Scientist: How does a small helical binder grip a surface where greasy patches lie among charged side chains? The target is YhcF, a GntR-family transcriptional regulator.

Target: MQWNIDSERPVYIQLIEQIQAGIISGHYSLGDKLPSVRELAAQAGVNPNTMQRALSELEQTGLVYTHRTSGRYITSDVEMIRKLKKQSGKDIVLDFIERMKQIGYEKKDILEIVTKILGEMIE

Starting minibinder: MSEEEEMRELWERAERIYERLMEALRRGDDADMERANELIDEFIRVAREAERRGFSRVIRRMRSSRRFRYLYNRYFLRQLQARRRR

This is the structural model for those sequences.
């Protein structure tokens, strides 16, 4: 997994978003053990306390759970992840559409340009 | 108060929550993190109100904004958890 932490936004939010993306994309397999807080913080280049807070929130939202002395694990709830992936994709598309409309594109023109660009991308 | 004015006020509340949350998370000490959790819960209440009232324009702005992506995701996850407990 490639971390991309910048100074524009709170590190806490970036950690949560990137770990969630890792779960959704399958970089972290469902039911598998996460690296330790210290290992994740080192990988991301962030304060371990900030990483621990991010993991605690992920646990609170149900994406991660803790066994007493075993560490933290990715949820095995496939339906939860499927729904989260679907919602995240929809929200990204909505953001894209709004940004295109802000520079003057109409709905049908957005569809055309997306279709053309996708057709140019071999894969 | 008109429905449009109510929608504007609800959106302005969401914007104030966002700005206060960014301030709290920038400093990141324990008191700021407790405040952040309160702000997240407050946002969830705003989002629930917008959905309950059928304020589609407010919901669309939350979902389509990079600024609100984190907060709306927290709302979505809370709603998803509530449905699974039933």
């Amino acid at each position: 997994m490639q971390w991309n932490i910048d100074s524009e936004r709170p590190v806490y939010i970036q950690l949560i978003e990137q770990i969630q993306a890792g779960i959704i994309s399958g970089h972290y397999s469902l039911g598998d053990k996460l690296p330790s807080v210290r290992e994740l913080a080192a990988q991301a280049g962030v304060n371990p306390n900030t990483m621990q807070r991010a993991l605690s929130e992920l646990e609170q939202t149900g994406l991660v759970y803790t066994h007493r002395t075993s560490g933290r694990y990715i949820t095995s709830d496939v339906e939860m992840i499927r729904k989260l992936k679907k919602q995240s994709g929809k929200d990204i598309v909505l953001d894209f559409i709004e940004r295109m409309k802000q520079i003057g594109y109409e709905k049908k023109d957005i569809l055309e340009i997306v279709t053309k660009i996708l057709g140019e991308m071999i894969e | 108060m008109s429905e449009e004015e109510e929608m504007r006020e609800l959106w302005e509340r969401a914007e104030r929550i966002y700005e206060r949350l960014m301030e709290a998370l920038r400093r990141g000490d324990d008191a700021d993190m407790e405040r952040a959790n309160e702000l997240i819960d407050e946002f969830i209440r705003v989002a629930r109100e917008a959905e309950r009232r059928g304020f589609s324009r407010v919901i669309r702005r939350m979902r389509s904004s990079r600024r609100f992506r984190y907060l709306y995701n927290r709302y979505f996850l809370r709603q998803l958890q509530a449905r699974r407990r039933r």

Colleague: It has to cover the hydrocarbon while giving nearby polar groups partners or access to water. All the structures here are computed, as is every verdict on whether a swap strengthens, weakens or preserves binding.

Scientist: What does R69→F + L77→Q + L80→V do in the binder's fourth helix?

Colleague: Predicted binding is far weaker. Originally R69 pairs with target D95, L77 rests against target T61 and L84, and L80 against K83. Losing a charge pair and hydrophobic cover could both matter, but no reliable pose emerges.

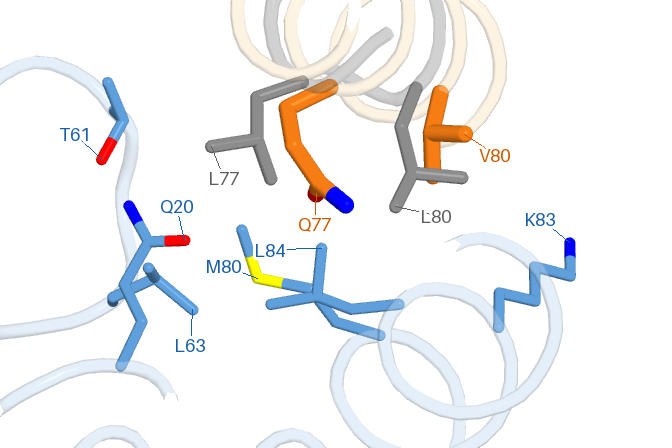
L77→Q + L80→V overlaid on the earlier pose near target T61, K83 and L84, with old side chains gray, new ones orange and target residues blue. Dashes in these pictures mark polar contacts in a single prediction; the text follows the consensus of the predictions, so the two can differ.

Scientist: And R26→M + I40→V, in helices one and two?

Colleague: Predicted affinity increases. R26 has no steady partner, whereas methionine lies against target P10, plausibly extending a hydrophobic patch. Valine gives up I40's faint touch on target E57. Neither swap is isolated, and both enter the incumbent, our best design so far.

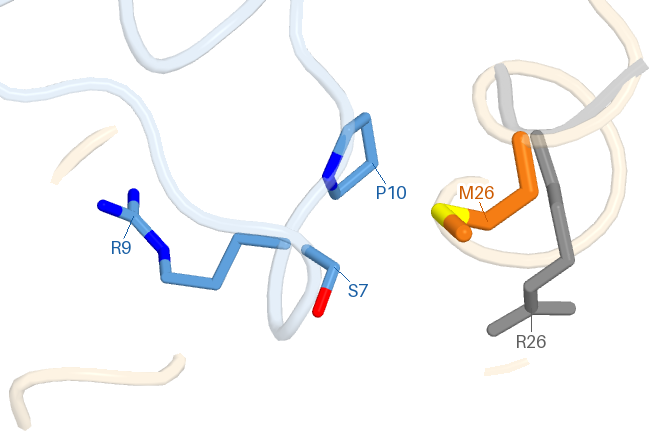
R26→M beside target S7, R9 and P10.

Scientist: What about R66→P + Y72→M in helix four?

Colleague: That candidate is a much poorer predicted binder. R66 sits near target R99, a like charge, and Y72 grazes target Q87 and D91. Those contacts don't explain the drop, and the new placement is uncertain.

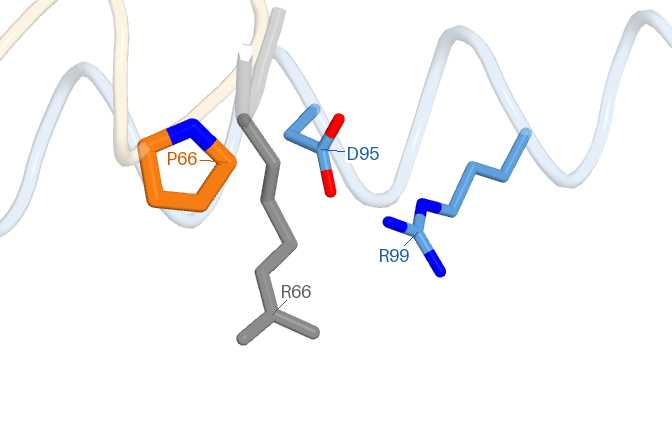
R66→P with target D95 and R99.

Scientist: Suppose we take D30→N in the first loop + R83→G in helix four.

Colleague: Predicted binding is about the same, so the incumbent stays. Neutral asparagine loses the salt bridge to target R53, while binder D29 gains hydrogen bonds to N47 and R53, perhaps compensating. Position 83 has no steady contact either way.

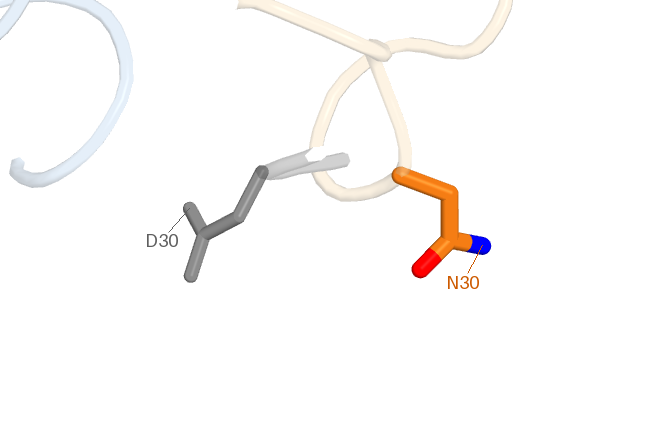
D30→N, with the old binder overlaid on the new pose and no target residue close enough to draw.

Scientist: How does D29→Y in that loop + R63→Q in helix three fare?

Colleague: Predicted affinity falls sharply, with no dependable pose. In the incumbent, D29 only brushes target R53, while R63, though near positive K90, pairs with target D91 and leans on L94. Glutamine cannot form that salt bridge, which may contribute.

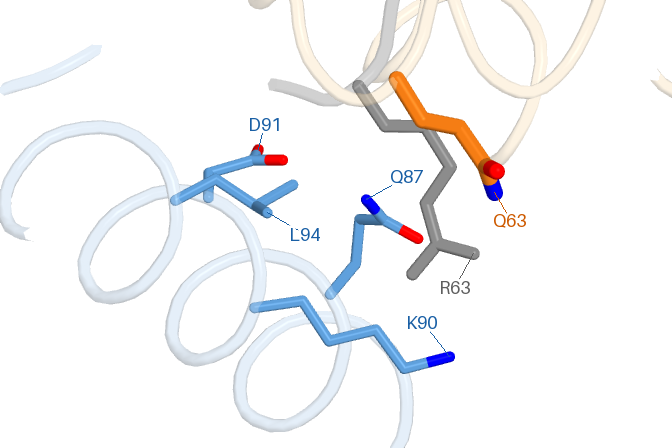
R63→Q near target K90, D91 and L94.

Scientist: And R69→Y + R83→H in helix four?

Colleague: By the model, it is far less likely to bind, and its position is unresolved. The incumbent's R69 only skims target D91 and D95, and R83 has no regular partner. Positive charge near those acids may matter more than the contacts suggest.

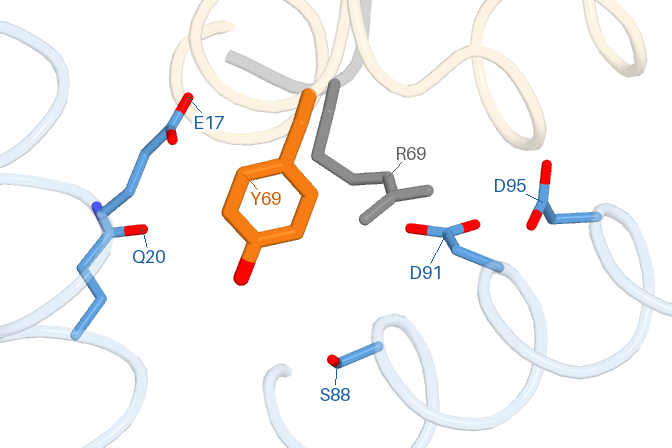
R69→Y near target D91 and D95.

Scientist: What happens with G28→A in the loop + R63→F?

Colleague: Predicted binding is much weaker, without a trustworthy pose. G28 makes a backbone hydrogen bond to target R53, and a side chain might strain the loop. Phenylalanine could cover L94 but offers D91 no charge.

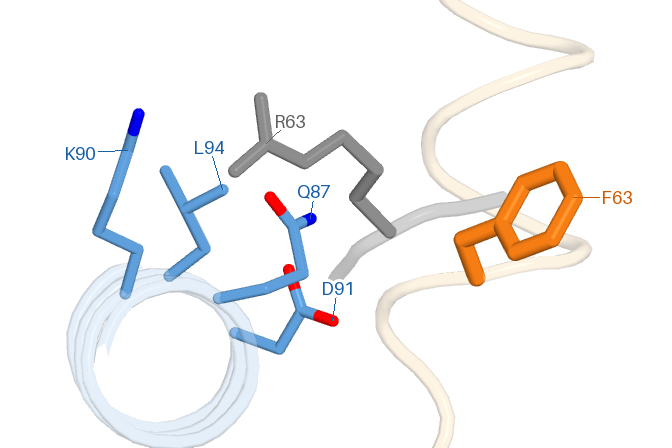
R63→F overlaid on the earlier pose near target K90, D91 and L94.

Scientist: Consider Y70→N + F76→H in helix four.

Colleague: Predicted affinity decreases greatly. Y70 covers target I13 and I16 and hydrogen-bonds to E57, while F76 lies across target K83, L84 and Q87. Smaller, more polar replacements probably cover less hydrocarbon, though the model cannot place this candidate confidently.

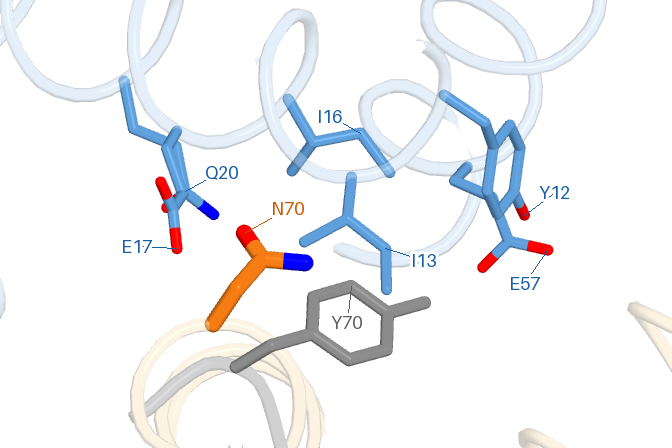
Y70→N near target I13, I16 and E57.

Scientist: How about G28→Y + R69→N + L77→W?

Colleague: It is a far poorer predicted binder, with no settled pose. The swaps remove the flexible glycine at target R53, the charge near D95 and the leucine against T61 and L84. Tryptophan may be too bulky, but blame cannot be apportioned.

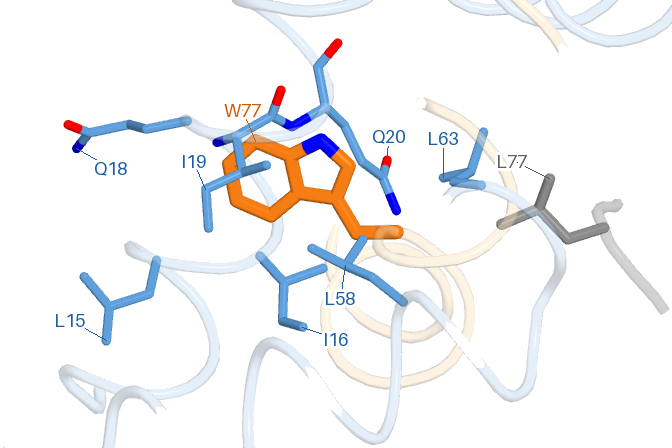
L77→W overlaid on the earlier pose near target I19, Q20 and L63.

Scientist: And Y70→I + R74→F, a helical turn apart?

Colleague: Predicted binding weakens drastically. Binder R74 lies against target T61 and forms a salt bridge with E57, the acid that Y70 also reaches. Neither replacement can satisfy that carboxylate, a possible cause, although the resulting pose is unreliable.

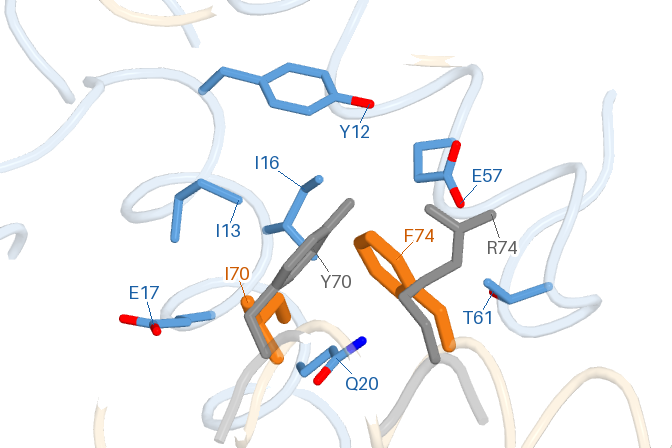
Y70→I + R74→F near target I13, I16, E57 and T61.

Scientist: What of S64→I in helix three + N73→G in helix four?

Colleague: Predicted affinity decreases. Isoleucine keeps serine's contact with target L94 and adds E98, and binder L77 reaches target L63. But R63 slips off L94, and glycine loses the hydrogen bond to target Q20. Glycine may also loosen the helix.

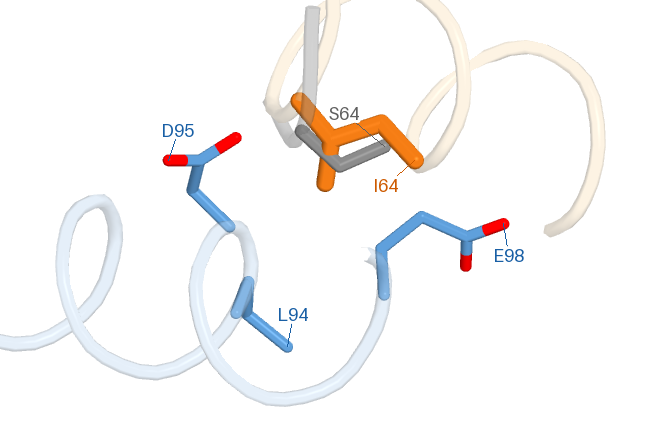
S64→I beside target L94, D95 and E98.

Scientist: Take G28→E + R63→K + R74→K.

Colleague: The model makes it much less likely to bind. Glutamate keeps the backbone bond to target R53 and adds a hydrogen bond to T50. K63 stays on L94 but loses the D91 salt bridge, while K74 keeps its E57 pairing but leaves T61. Arginine's reach and broad tip may matter beyond charge, though the loop swap could also be responsible.

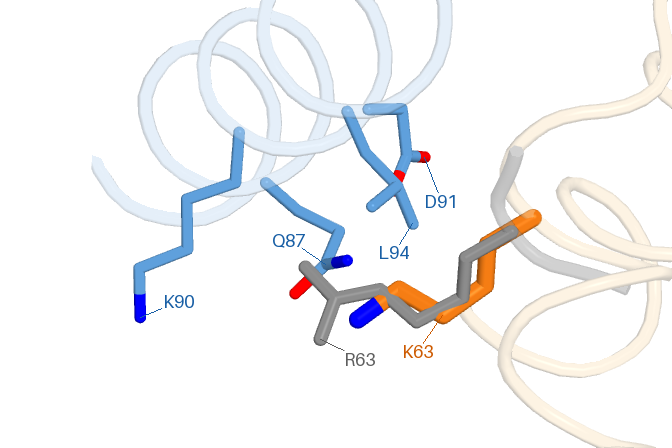
R63→K near target K90, D91 and L94.

Scientist: What follows from R69→I + R74→V + F76→Y?

Colleague: Predicted binding is far weaker, and no convincing pose appears. Charges beside target D95 and E57 disappear, and the ring against L84 gains a hydroxyl. Unpartnered acids are a plausible cause, so this says little about tyrosine alone.

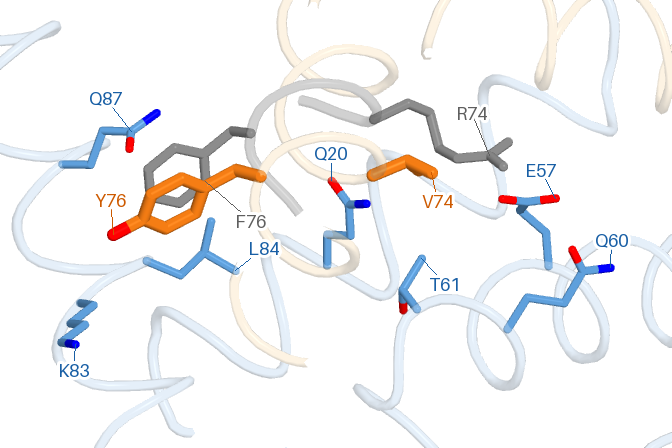
R74→V + F76→Y near target E57, T61, K83 and L84.

Scientist: And Y70→F + R84→Y in helix four?

Colleague: That is a poorer predicted binder. Phenylalanine still covers target I13 and I16 but, lacking the hydroxyl, loses E57. Tyrosine forfeits R84's salt bridge with target D77. Binder R74 gains a hydrogen bond to Q20 and leaves T61. The lost bonds to acids may jointly explain it.

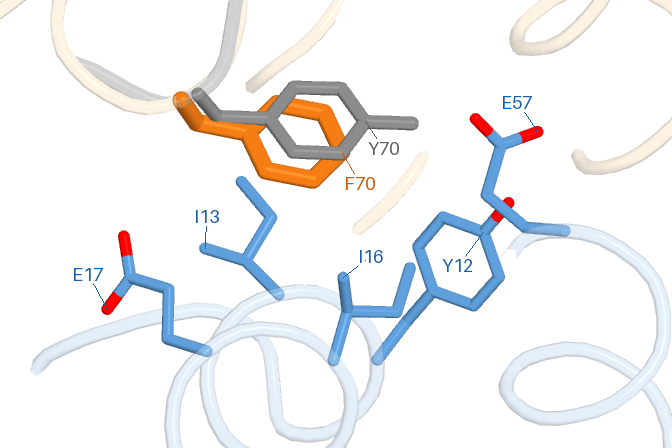
Y70→F near target I13, I16 and E57.

Scientist: What about A24→V in helix one + R66→P + N73→T in helix four?

Colleague: Predicted binding is stronger, and this becomes the incumbent. Position 24 has no steady contact before or after. Proline removes the like charge near target R99 and rests against D95. Threonine trades the Q20 hydrogen bond for light touches on Q20 and L84. Binder D29 now hydrogen-bonds to target N47, T50 and R53, while D30 loses its salt bridge. R66→P also appears in the much poorer candidate with Y72→M, so its accompanying swaps evidently matter.

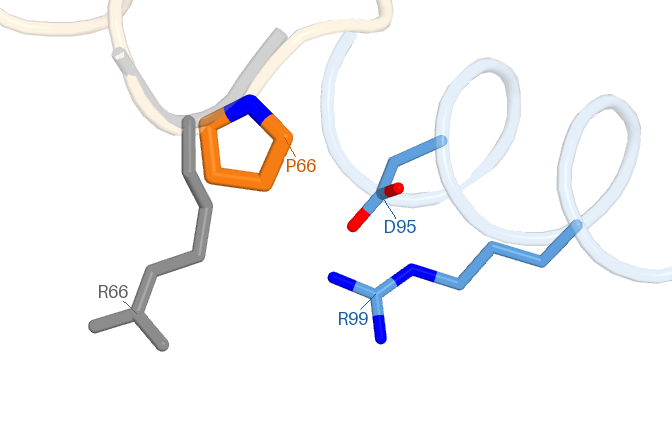
R66→P with target D95 and R99.

Scientist: On that background, how does R69→F + F76→A do?

Colleague: Predicted affinity drops steeply, leaving the pose in doubt. R69 lightly touches target E17, D91, I92 and D95, a mostly acidic setting that phenylalanine probably suits poorly. Alanine cannot replace the ring's cover of K83, L84 and Q87.

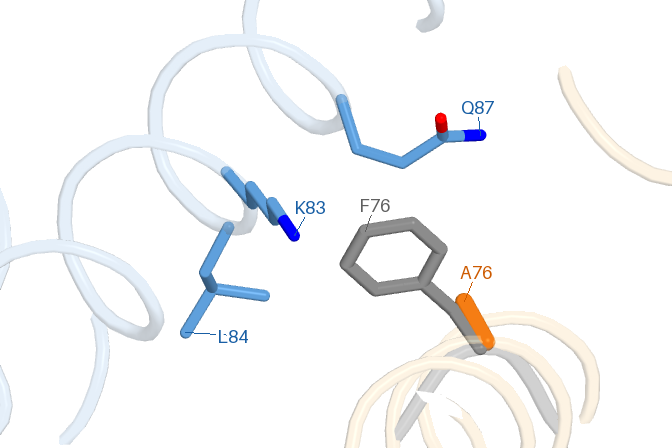
F76→A overlaid on the earlier pose near target K83, L84 and Q87.

Scientist: Which design comes out best overall?

Colleague: The incumbent, carrying A24→V + R26→M + I40→V + R66→P + N73→T. It is a far better predicted binder than the start, with a confidently modelled interface.

Final sequence: MSEEEEMRELWERAERIYERLMEVLMRGDDADMERANELVDEFIRVAREAERRGFSRVIRRMRSSPRFRYLYTRYFLRQLQARRRR

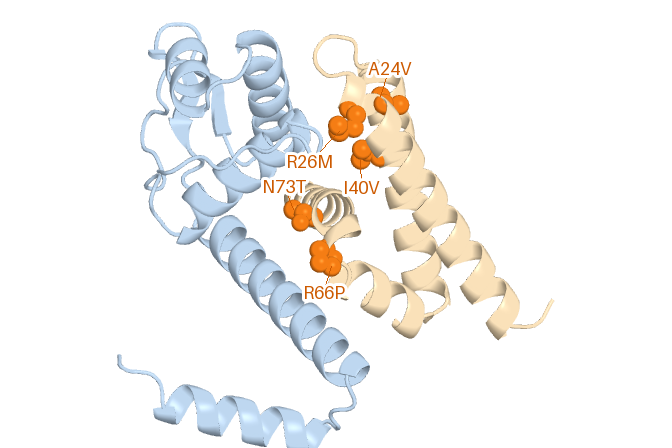
The final complex, with the target pale blue, the binder pale orange and side chains that differ from the start as orange spheres.

Scientist: So what does this target want?

Colleague: The predictions favor hydrophobic binder residues M22, L25, M26 and M33 over the target patch around P10, Y12 and I13, and F76, L77 and L80 around K83 and L84. Binder Y70 supplies both a ring for target I13 and I16 and a hydroxyl for E57. Arginines at 63, 74 and 84 pair with target D91, E57 and D77, with R69 near the acids around D95. The loop's G28 and D29 offer hydrogen bonds around target R53.

They disfavor candidates that replace those arginines, even with lysines, add a side chain at 28, or alter Y70, F76 or L77. Since the swaps always come in groups, these preferences remain inferences about individual positions.